Researcher: The target is a bacterial flavodoxin, a small electron-transfer protein.

Its sequence is: MSTVIIYKSKYGTTEKYARWLAEDLECDLLKVSDAKANHLAQYDTIIYGGGLYAGGVIGFSFIKKNFEKLKDKKIVLFAVGASTQIEKAAEEVTSRNLTEEMRKSIKVFFLRGGLDYKKMNPLDRFLMFTLKTILRAKKADDADSMGILATYGKTVDFTNRKSIEPIVAFVKGE

The starting minibinder, 66 residues long, is: MSIYEIALKLVEEYVKENGEDLGDYTKKVLDRLKKLLKKEIDGKFTEKDEEEFIKLVKLIIYDAFQ

Predicted complex (target, then binder):
Amino acid sequence: MSTVIIYKSKYGTTEKYARWLAEDLECDLLKVSDAKANHLAQYDTIIYGGGLYAGGVIGFSFIKKNFEKLKDKKIVLFAVGASTQIEKAAEEVTSRNLTEEMRKSIKVFFLRGGLDYKKMNPLDRFLMFTLKTILRAKKADDADSMGILATYGKTVDFTNRKSIEPIVAFVKGE
Amino acid sequence: MSIYEIALKLVEEYVKENGEDLGDYTKKVLDRLKKLLKKEIDGKFTEKDEEEFIKLVKLIIYDAFQ
């Protein structure tokens, strides 16, 4: 059984999981920018990994555009985000990113990545600043608002190699 | 240039630079964010708009580091 992992990672946690999977499955590993749909025919299993941004899986359009050519294969999506509610997060990824047809063919996993407010791109930095300004002006003291203010500036790595074990088992048919 | 005008320009730049990586759901979220920012710039930003803005920004930022 031949497998390929295709991934898009902006800050590295998705790449970290992709590399761990490639080691355990002893399979090919490609950035989505290097992937060509016509070269995927040789693989029985396609694994796509991407980080979440605004509810979407980055780079997943590659799979979506080519789905008709890939739908007879075993297809895995792993999405990386910060949520602690793993099953709910996987359901949200599914509903936000997959068509009804894709839900029948693609197995979705959610993996915890991290928080690194120090590495924010300019957009996210301005959005966080604006949010802080609004919450402070409103003197917001609800749990969600206080949680946002408390996490500002922190860096935490939630990645865990054990989290890929269900994906490895699924790919191997265990 | 106000902070909201800067944010609007940054959303526009982000979409231009990353458009091929963005799926339909993310584009809808960013499009809605742009509309809310324009309402703020135009002085038409309501309390409901602010609540939605907070929700959208949380959705964007919480998972952005992967």

Where does it sit?

Modeller: Its three helices cover a largely hydrophobic target helix, from Pro122 to Lys138, and the target loop around Tyr53, while its tail reaches toward target Thr13. Nothing here is measured: the structures are predicted, and each effect is judged by how a model rates the interface.

Researcher: What happens with binder valine 11 to alanine and alanine 64 to glutamate?

Modeller: The pair is predicted to be tolerated, without gain, so the starting design remains the parent. Ala11 still touches target Leu123. Glu64 leaves target Tyr53 and hydrogen-bonds to target Tyr11 and the Asn121 backbone, but the like charge of target Asp124 nearby may offset those bonds.

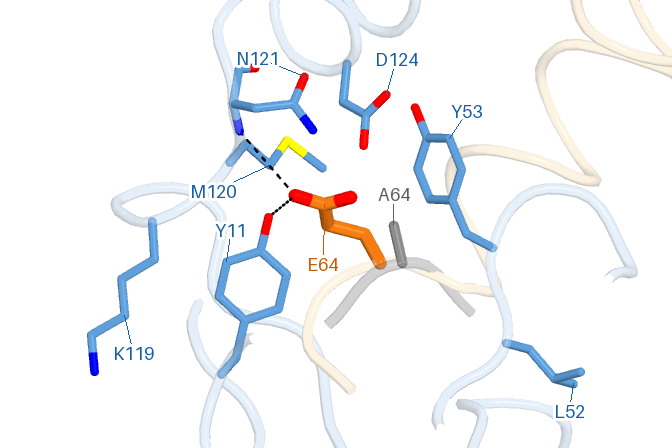
Alanine 64 to glutamate near target Tyr11, Asn121 and Asp124, with the old side chain gray, the new orange and the target's residues blue. The close-ups each come from a single predicted structure, whose polar contacts are dashed; a bond that most other predictions lack is treated as absent in the text.

Researcher: And valine 11 to alanine with glycine 23 to alanine?

Modeller: This mutant scores above the parent and replaces it. Ala11 keeps its contact with target Leu123, and Ala23 rests against target Gly56, where glycine had no steady partner. The added methyl may also stiffen the binder's loop, though neither substitution is tested alone.

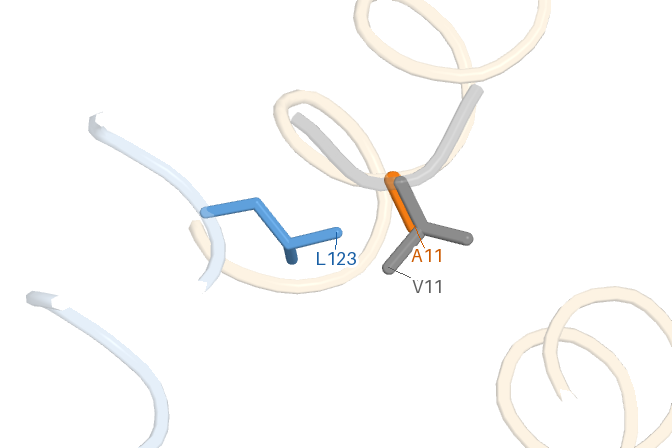
Valine 11 to alanine beside target Leu123.

Researcher: What about leucine 10 to glutamine and glutamate 20 to methionine, in the first helix?

Modeller: They score level with the parent, which stays. Gln10 lies against target Pro122, Leu123 and Phe126 as leucine did, so this spot appears to accept a polar tip. Either residue at binder position 20 only grazes target Ser61.

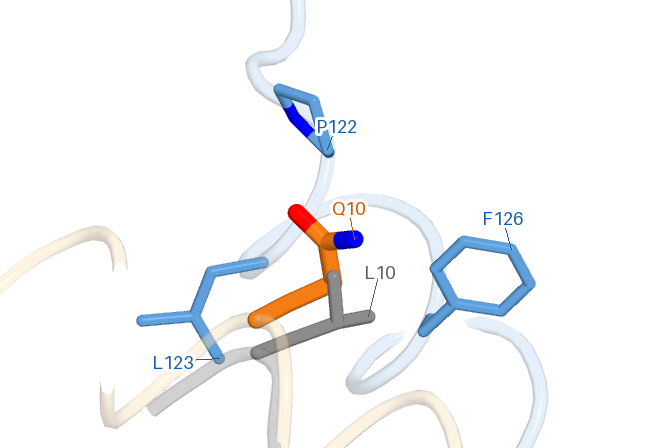
Leucine 10 to glutamine beside target Pro122, Leu123 and Phe126.

Researcher: In the third helix, phenylalanine 53 to histidine and aspartate 63 to tryptophan?

Modeller: Together they are expected to hurt. His53 gives up the packing against target Thr130 and Ile134. Trp63 reaches target Ser83, Ala89 and Phe110 but loses aspartate's hydrogen bond to the target Ala82 backbone. Either loss could outweigh the added surface.

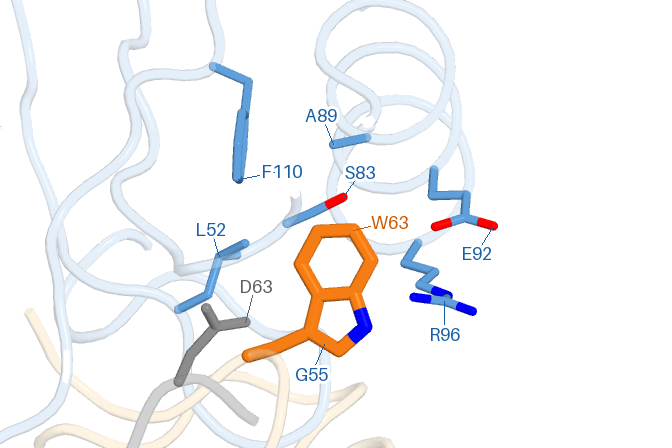
Aspartate 63 to tryptophan among target Leu52, Ser83, Ala89 and Phe110.

Researcher: How do leucine 10 to phenylalanine and aspartate 63 to phenylalanine fare?

Modeller: The mutant underperforms in silico. Phe10 meets the same target residues as leucine. Phe63 touches target Ser83 but abandons target Leu52, Gly81 and the bond to Ala82, suggesting that a ring is a poor substitute for a small polar group beside this backbone.

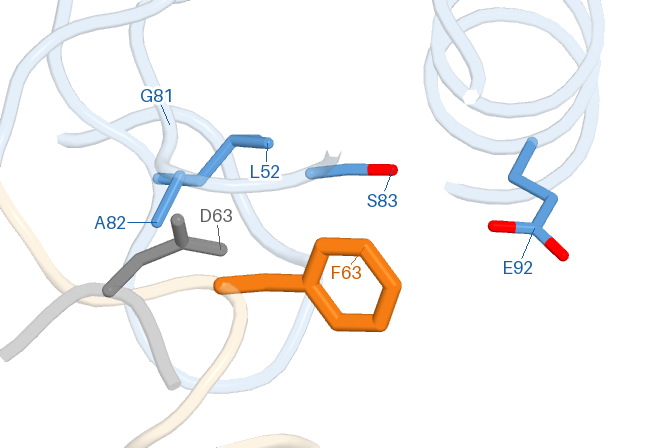
Aspartate 63 to phenylalanine near target Leu52, Ala82 and Ser83.

Researcher: Aspartate 24 to glutamine with lysine 58 to phenylalanine?

Modeller: That is predicted to be severely damaging. Gln24 loses the salt bridge to target Lys64. Phe58 trades a salt bridge to target Asp142 and a hydrogen bond to target Ser145 for packing that includes target Met128 and Tyr152. The whole binder shifts, so those charge pairs may help hold it in register.

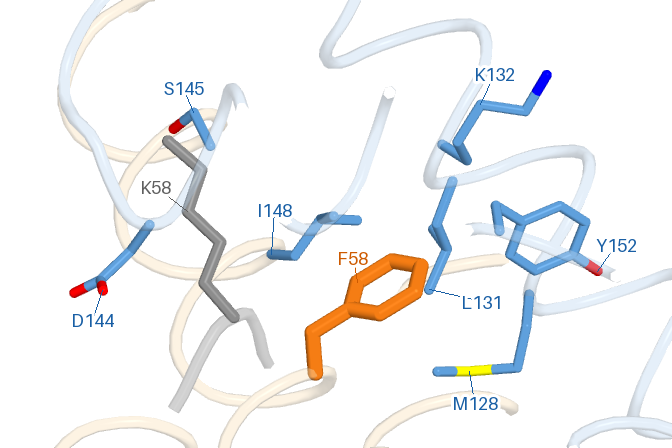
Lysine 58 to phenylalanine among target Met128, Ser145, Ile148 and Tyr152.

Researcher: In the second helix, tyrosine 25 to tryptophan and threonine 26 to leucine?

Modeller: This scores far below the parent. There, Tyr25 lies against target Gly55 and Arg96, while Thr26 hydrogen-bonds to the backbone of target Tyr53 and Gly56. The mutant cannot be placed reliably, so its contacts are unknown. Leucine lacks threonine's hydroxyl, and both larger side chains could crowd the loop.

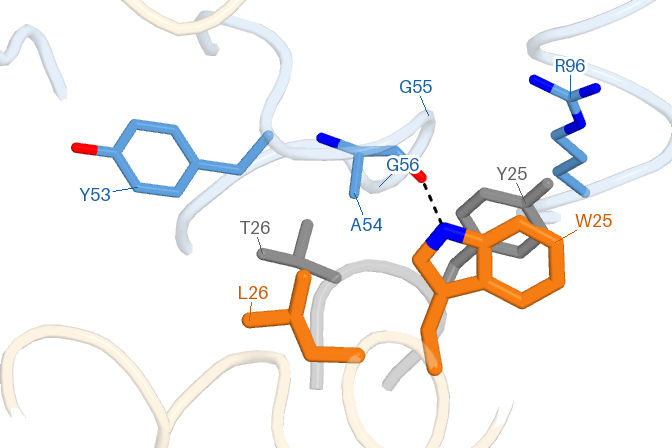
Tyrosine 25 to tryptophan and threonine 26 to leucine, with target Tyr53 to Gly56 and Arg96.

Researcher: What about phenylalanine 53 to leucine and valine 57 to isoleucine?

Modeller: These are predicted to boost binding, and both are carried forward. Leu53 only brushes target Ile134, but Ile57 keeps target Leu127 and Leu131 and picks up Thr130, which the ring used to cover. Shrinking one side chain while enlarging its neighbour a turn away may let the helices fit more closely.

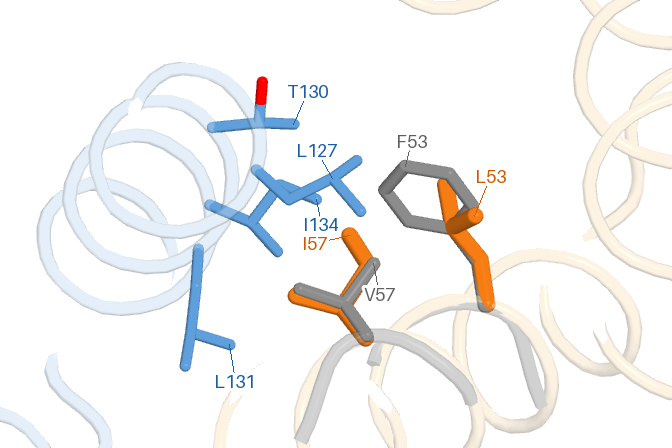
Valine 57 to isoleucine and phenylalanine 53 to leucine, facing target Leu127, Thr130, Leu131 and Ile134.

Researcher: Alanine 23 to serine and aspartate 63 to glycine?

Modeller: The pair scores below the new parent. Ser23 preserves the contact with target Gly56, whereas Gly63 loses the hydrogen bond to target Ala82 and hardly reaches target Leu52 and Tyr53. Glycine may also loosen the end of the binder's third helix.

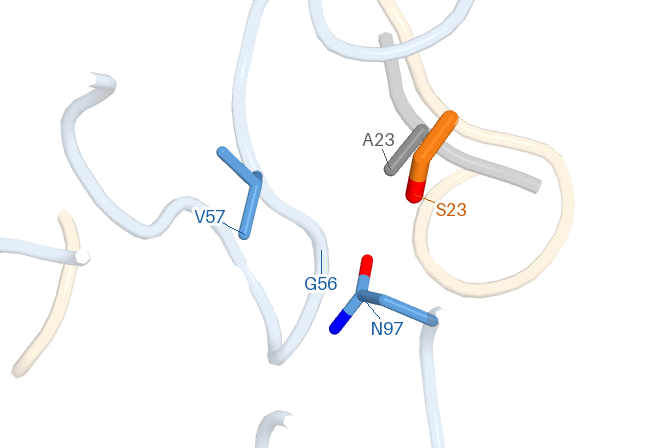
Alanine 23 to serine near target Gly56, Val57 and Asn97.

Researcher: And glutamate 20 to aspartate with isoleucine 57 to leucine?

Modeller: They are predicted to diminish binding. Asp20 stays at the fringe, by target Ser61. Leu57 holds target Leu127 and Leu131 but drops Thr130, and binder Asn18 loses a hydrogen bond to target Lys10. Isoleucine and leucine are the same size, so branching may matter here.

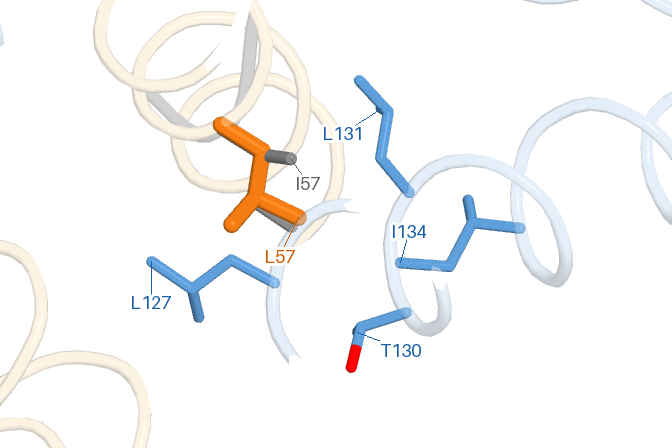
Isoleucine 57 to leucine facing target Leu127, Thr130 and Leu131.

Researcher: Leucine 53 to glutamate and phenylalanine 65 to valine?

Modeller: The combination is predicted to be tolerated, leaving the parent in place. Glu53 has no stable contact, but leucine had little to lose. In the tail, Val65 retains target Leu115, Asp116 and Met120 and exchanges target Gly114 and Tyr117 for Tyr11 and Lys119, perhaps an even trade.

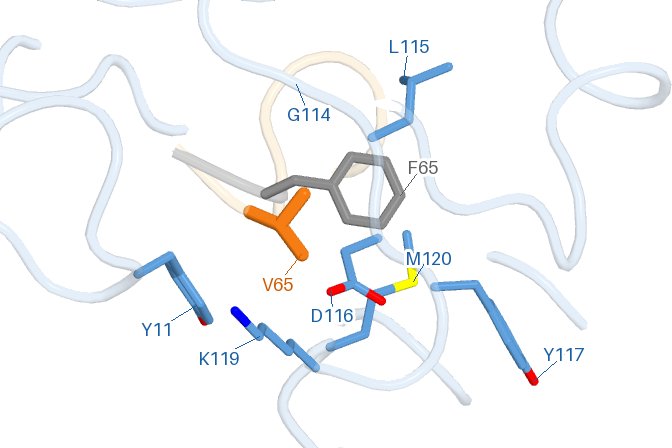
Phenylalanine 65 to valine among target Tyr11, Leu115, Tyr117 and Met120.

Researcher: What do isoleucine 6 to threonine and alanine 7 to serine do?

Modeller: This mutant outperforms the parent in silico and takes its place. Both first-helix residues still lie against target Phe126, and Ser7 adds a hydrogen bond to target Thr130. A small hydroxyl plausibly suits this polar spot on a greasy helix, although Thr6 may contribute too.

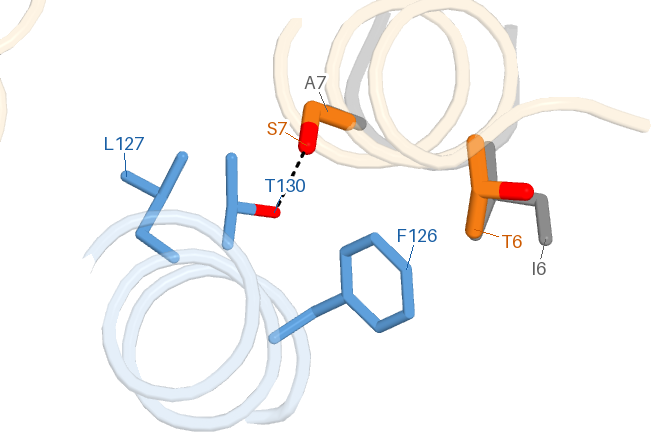
Alanine 7 to serine and isoleucine 6 to threonine beside target Phe126, Leu127 and Thr130.

Researcher: Leucine 56 to valine with glutamine 66 to asparagine?

Modeller: The predicted effect is neutral, and neither is kept. Binder position 56 has no steady target partner either way. The shorter Asn66 still touches target Val80 and Gly81 but loses hydrogen bonds to target Thr13 and the Gly114 backbone, so those bonds seem dispensable.

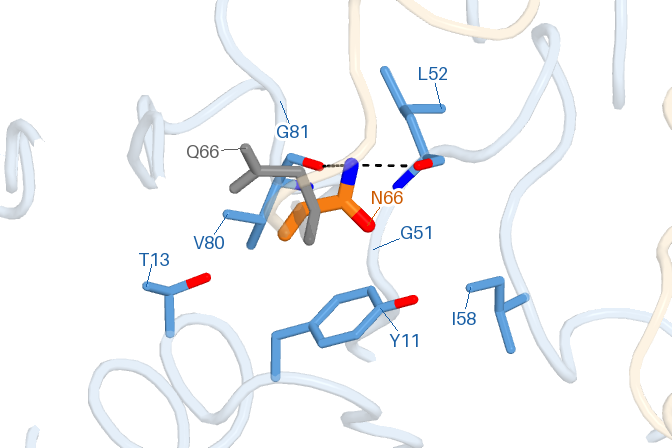
Glutamine 66 to asparagine near target Thr13, Val80 and Gly81.

Researcher: How about isoleucine 54 to leucine and tyrosine 62 to leucine?

Modeller: That pair is expected to hurt. Leu54 keeps target Ile134 but loses Leu131 and Lys138. Leu62 only skims target Ala82 and Leu115, whereas tyrosine rested on target Ala82 and Ser83. Thinner packing at two points along the third helix is the likely cost.

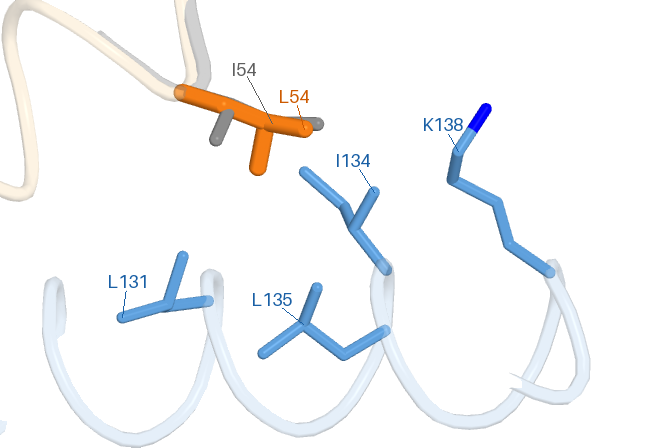
Isoleucine 54 to leucine beside target Leu131, Ile134 and Lys138.

Researcher: Isoleucine 3 to threonine and lysine 58 to asparagine?

Modeller: The mutant scores below the parent. Thr3 no longer reaches target Thr133. Asn58 maintains the hydrogen bond to target Ser145 and the contact with Ile148, but cannot form lysine's salt bridges to target Asp142 and Asp144. This acidic patch probably prefers a positive charge.

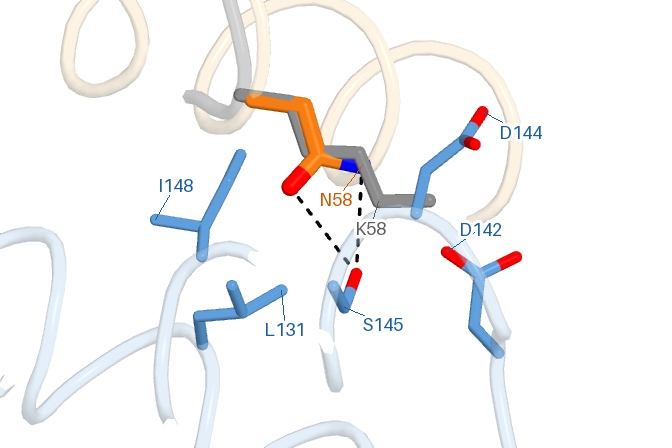
Lysine 58 to asparagine near target Asp142, Asp144, Ser145 and Ile148.

Researcher: And leucine 22 to valine with isoleucine 57 to leucine?

Modeller: It underperforms by a wide margin in silico. Val22, in the binder's loop, loses a faint contact with target Tyr53, while Leu57 touches target Leu127 and Leu131 just as isoleucine does in this parent. Binder Ile3 and Ile54 shed some packing, but the contacts do not explain so large a drop.

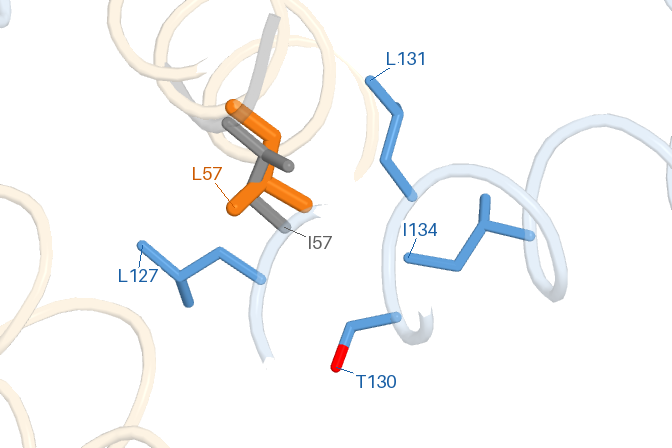
Isoleucine 57 to leucine with target Leu127, Thr130, Leu131 and Ile134.

Researcher: Tyrosine 25 to asparagine and glutamate 50 to tryptophan?

Modeller: These are predicted to diminish binding sharply. Asn25 hydrogen-bonds to the target Ala54 backbone but gives up the ring's contacts with target Gly55 and Arg96. Trp50 touches target Ile134 and Lys138 without glutamate's salt bridge. Binder Asp21 also loses its bonds to target Lys8 and Gly59, suggesting that the disturbance spreads.

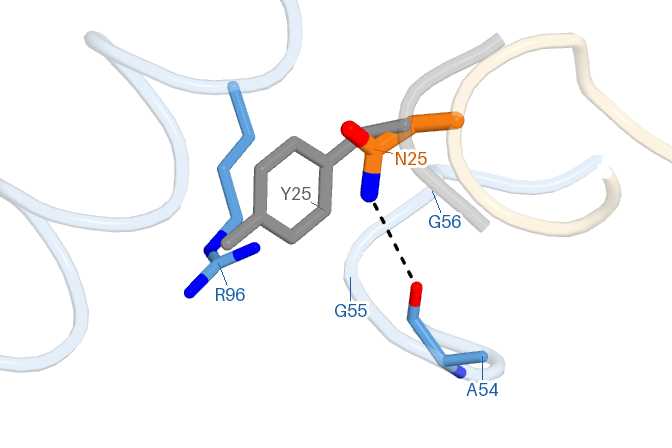
Tyrosine 25 to asparagine near target Ala54, Gly55 and Arg96.

Researcher: What about alanine 23 to aspartate and lysine 58 to glycine?

Modeller: The pair is predicted to be damaging. Asp23 gains a salt bridge to target Lys64, but binder Asp24 loses its own, so the bridge merely moves. Gly58 forfeits lysine's contacts with target Asp142, Asp144, Ser145 and Ile148, and may weaken its helix.

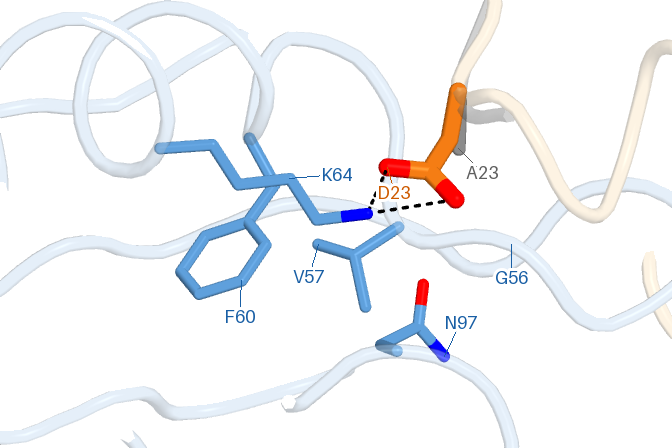
Alanine 23 to aspartate near target Gly56 and Lys64.

Researcher: Isoleucine 3 to glutamate with aspartate 63 to asparagine?

Modeller: This scores far below the parent. Glu3 puts a charge against target Phe126 and Phe129 and loses target Thr130 and Thr133, while binder Ser7 loses its hydrogen bond. Asn63 preserves the bond to target Ala82. The contacts therefore point toward position 3, though removing aspartate's charge could also matter.

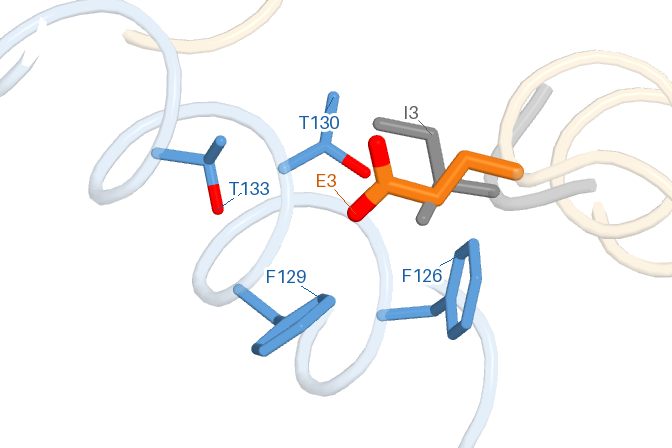
Isoleucine 3 to glutamate against target Phe126, Phe129, Thr130 and Thr133.

Researcher: Which design comes out best overall?

Modeller: The current parent, which scores far above the start and has a confidently predicted interface. It carries isoleucine 6 to threonine, alanine 7 to serine, valine 11 to alanine, glycine 23 to alanine, phenylalanine 53 to leucine and valine 57 to isoleucine.

Its sequence is: MSIYETSLKLAEEYVKENGEDLADYTKKVLDRLKKLLKKEIDGKFTEKDEEELIKLIKLIIYDAFQ

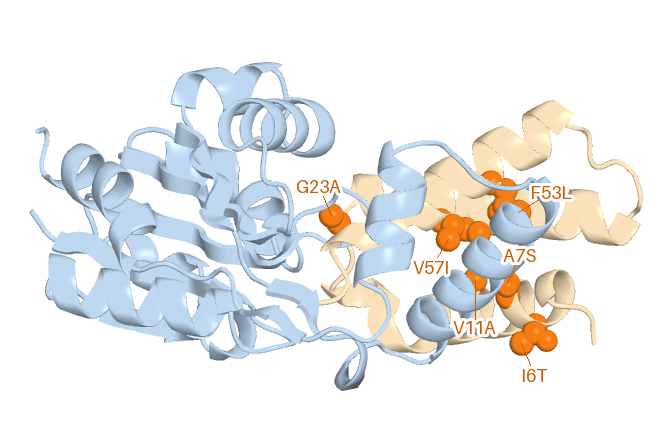
The whole final complex, with the target pale blue, the binder pale orange and side chains that differ from the start as orange spheres.

Researcher: So what does this target want from a binder?

Modeller: The substitutions come in pairs, so preferences at single positions are inferences. Along the target helix from Phe126 to Ile134, the predictions favor closely fitted hydrophobic side chains, namely binder Ile3, Ile54 and Ile57, with Ser7 offering a hydroxyl to target Thr130. At the target's Tyr53 loop, they favor a small binder Ala23, the ring of Tyr25 and the hydroxyl of Thr26. Binder Tyr62 and Asp63 supply packing and a backbone hydrogen bond at target Ala82.

Around these, they favor complementary charges: binder Lys58 with target Asp142 and Asp144, and binder Asp21, Asp24 and Glu50 with target Lys8, Lys64 and Lys138, respectively. Binder positions 10 and 64 to 66 appear more forgiving. The predictions argue against leucine at binder position 57, a negative charge at 3, losing the charge at 58, aromatics or glycine at 63, and enlarging 25 and 26 together.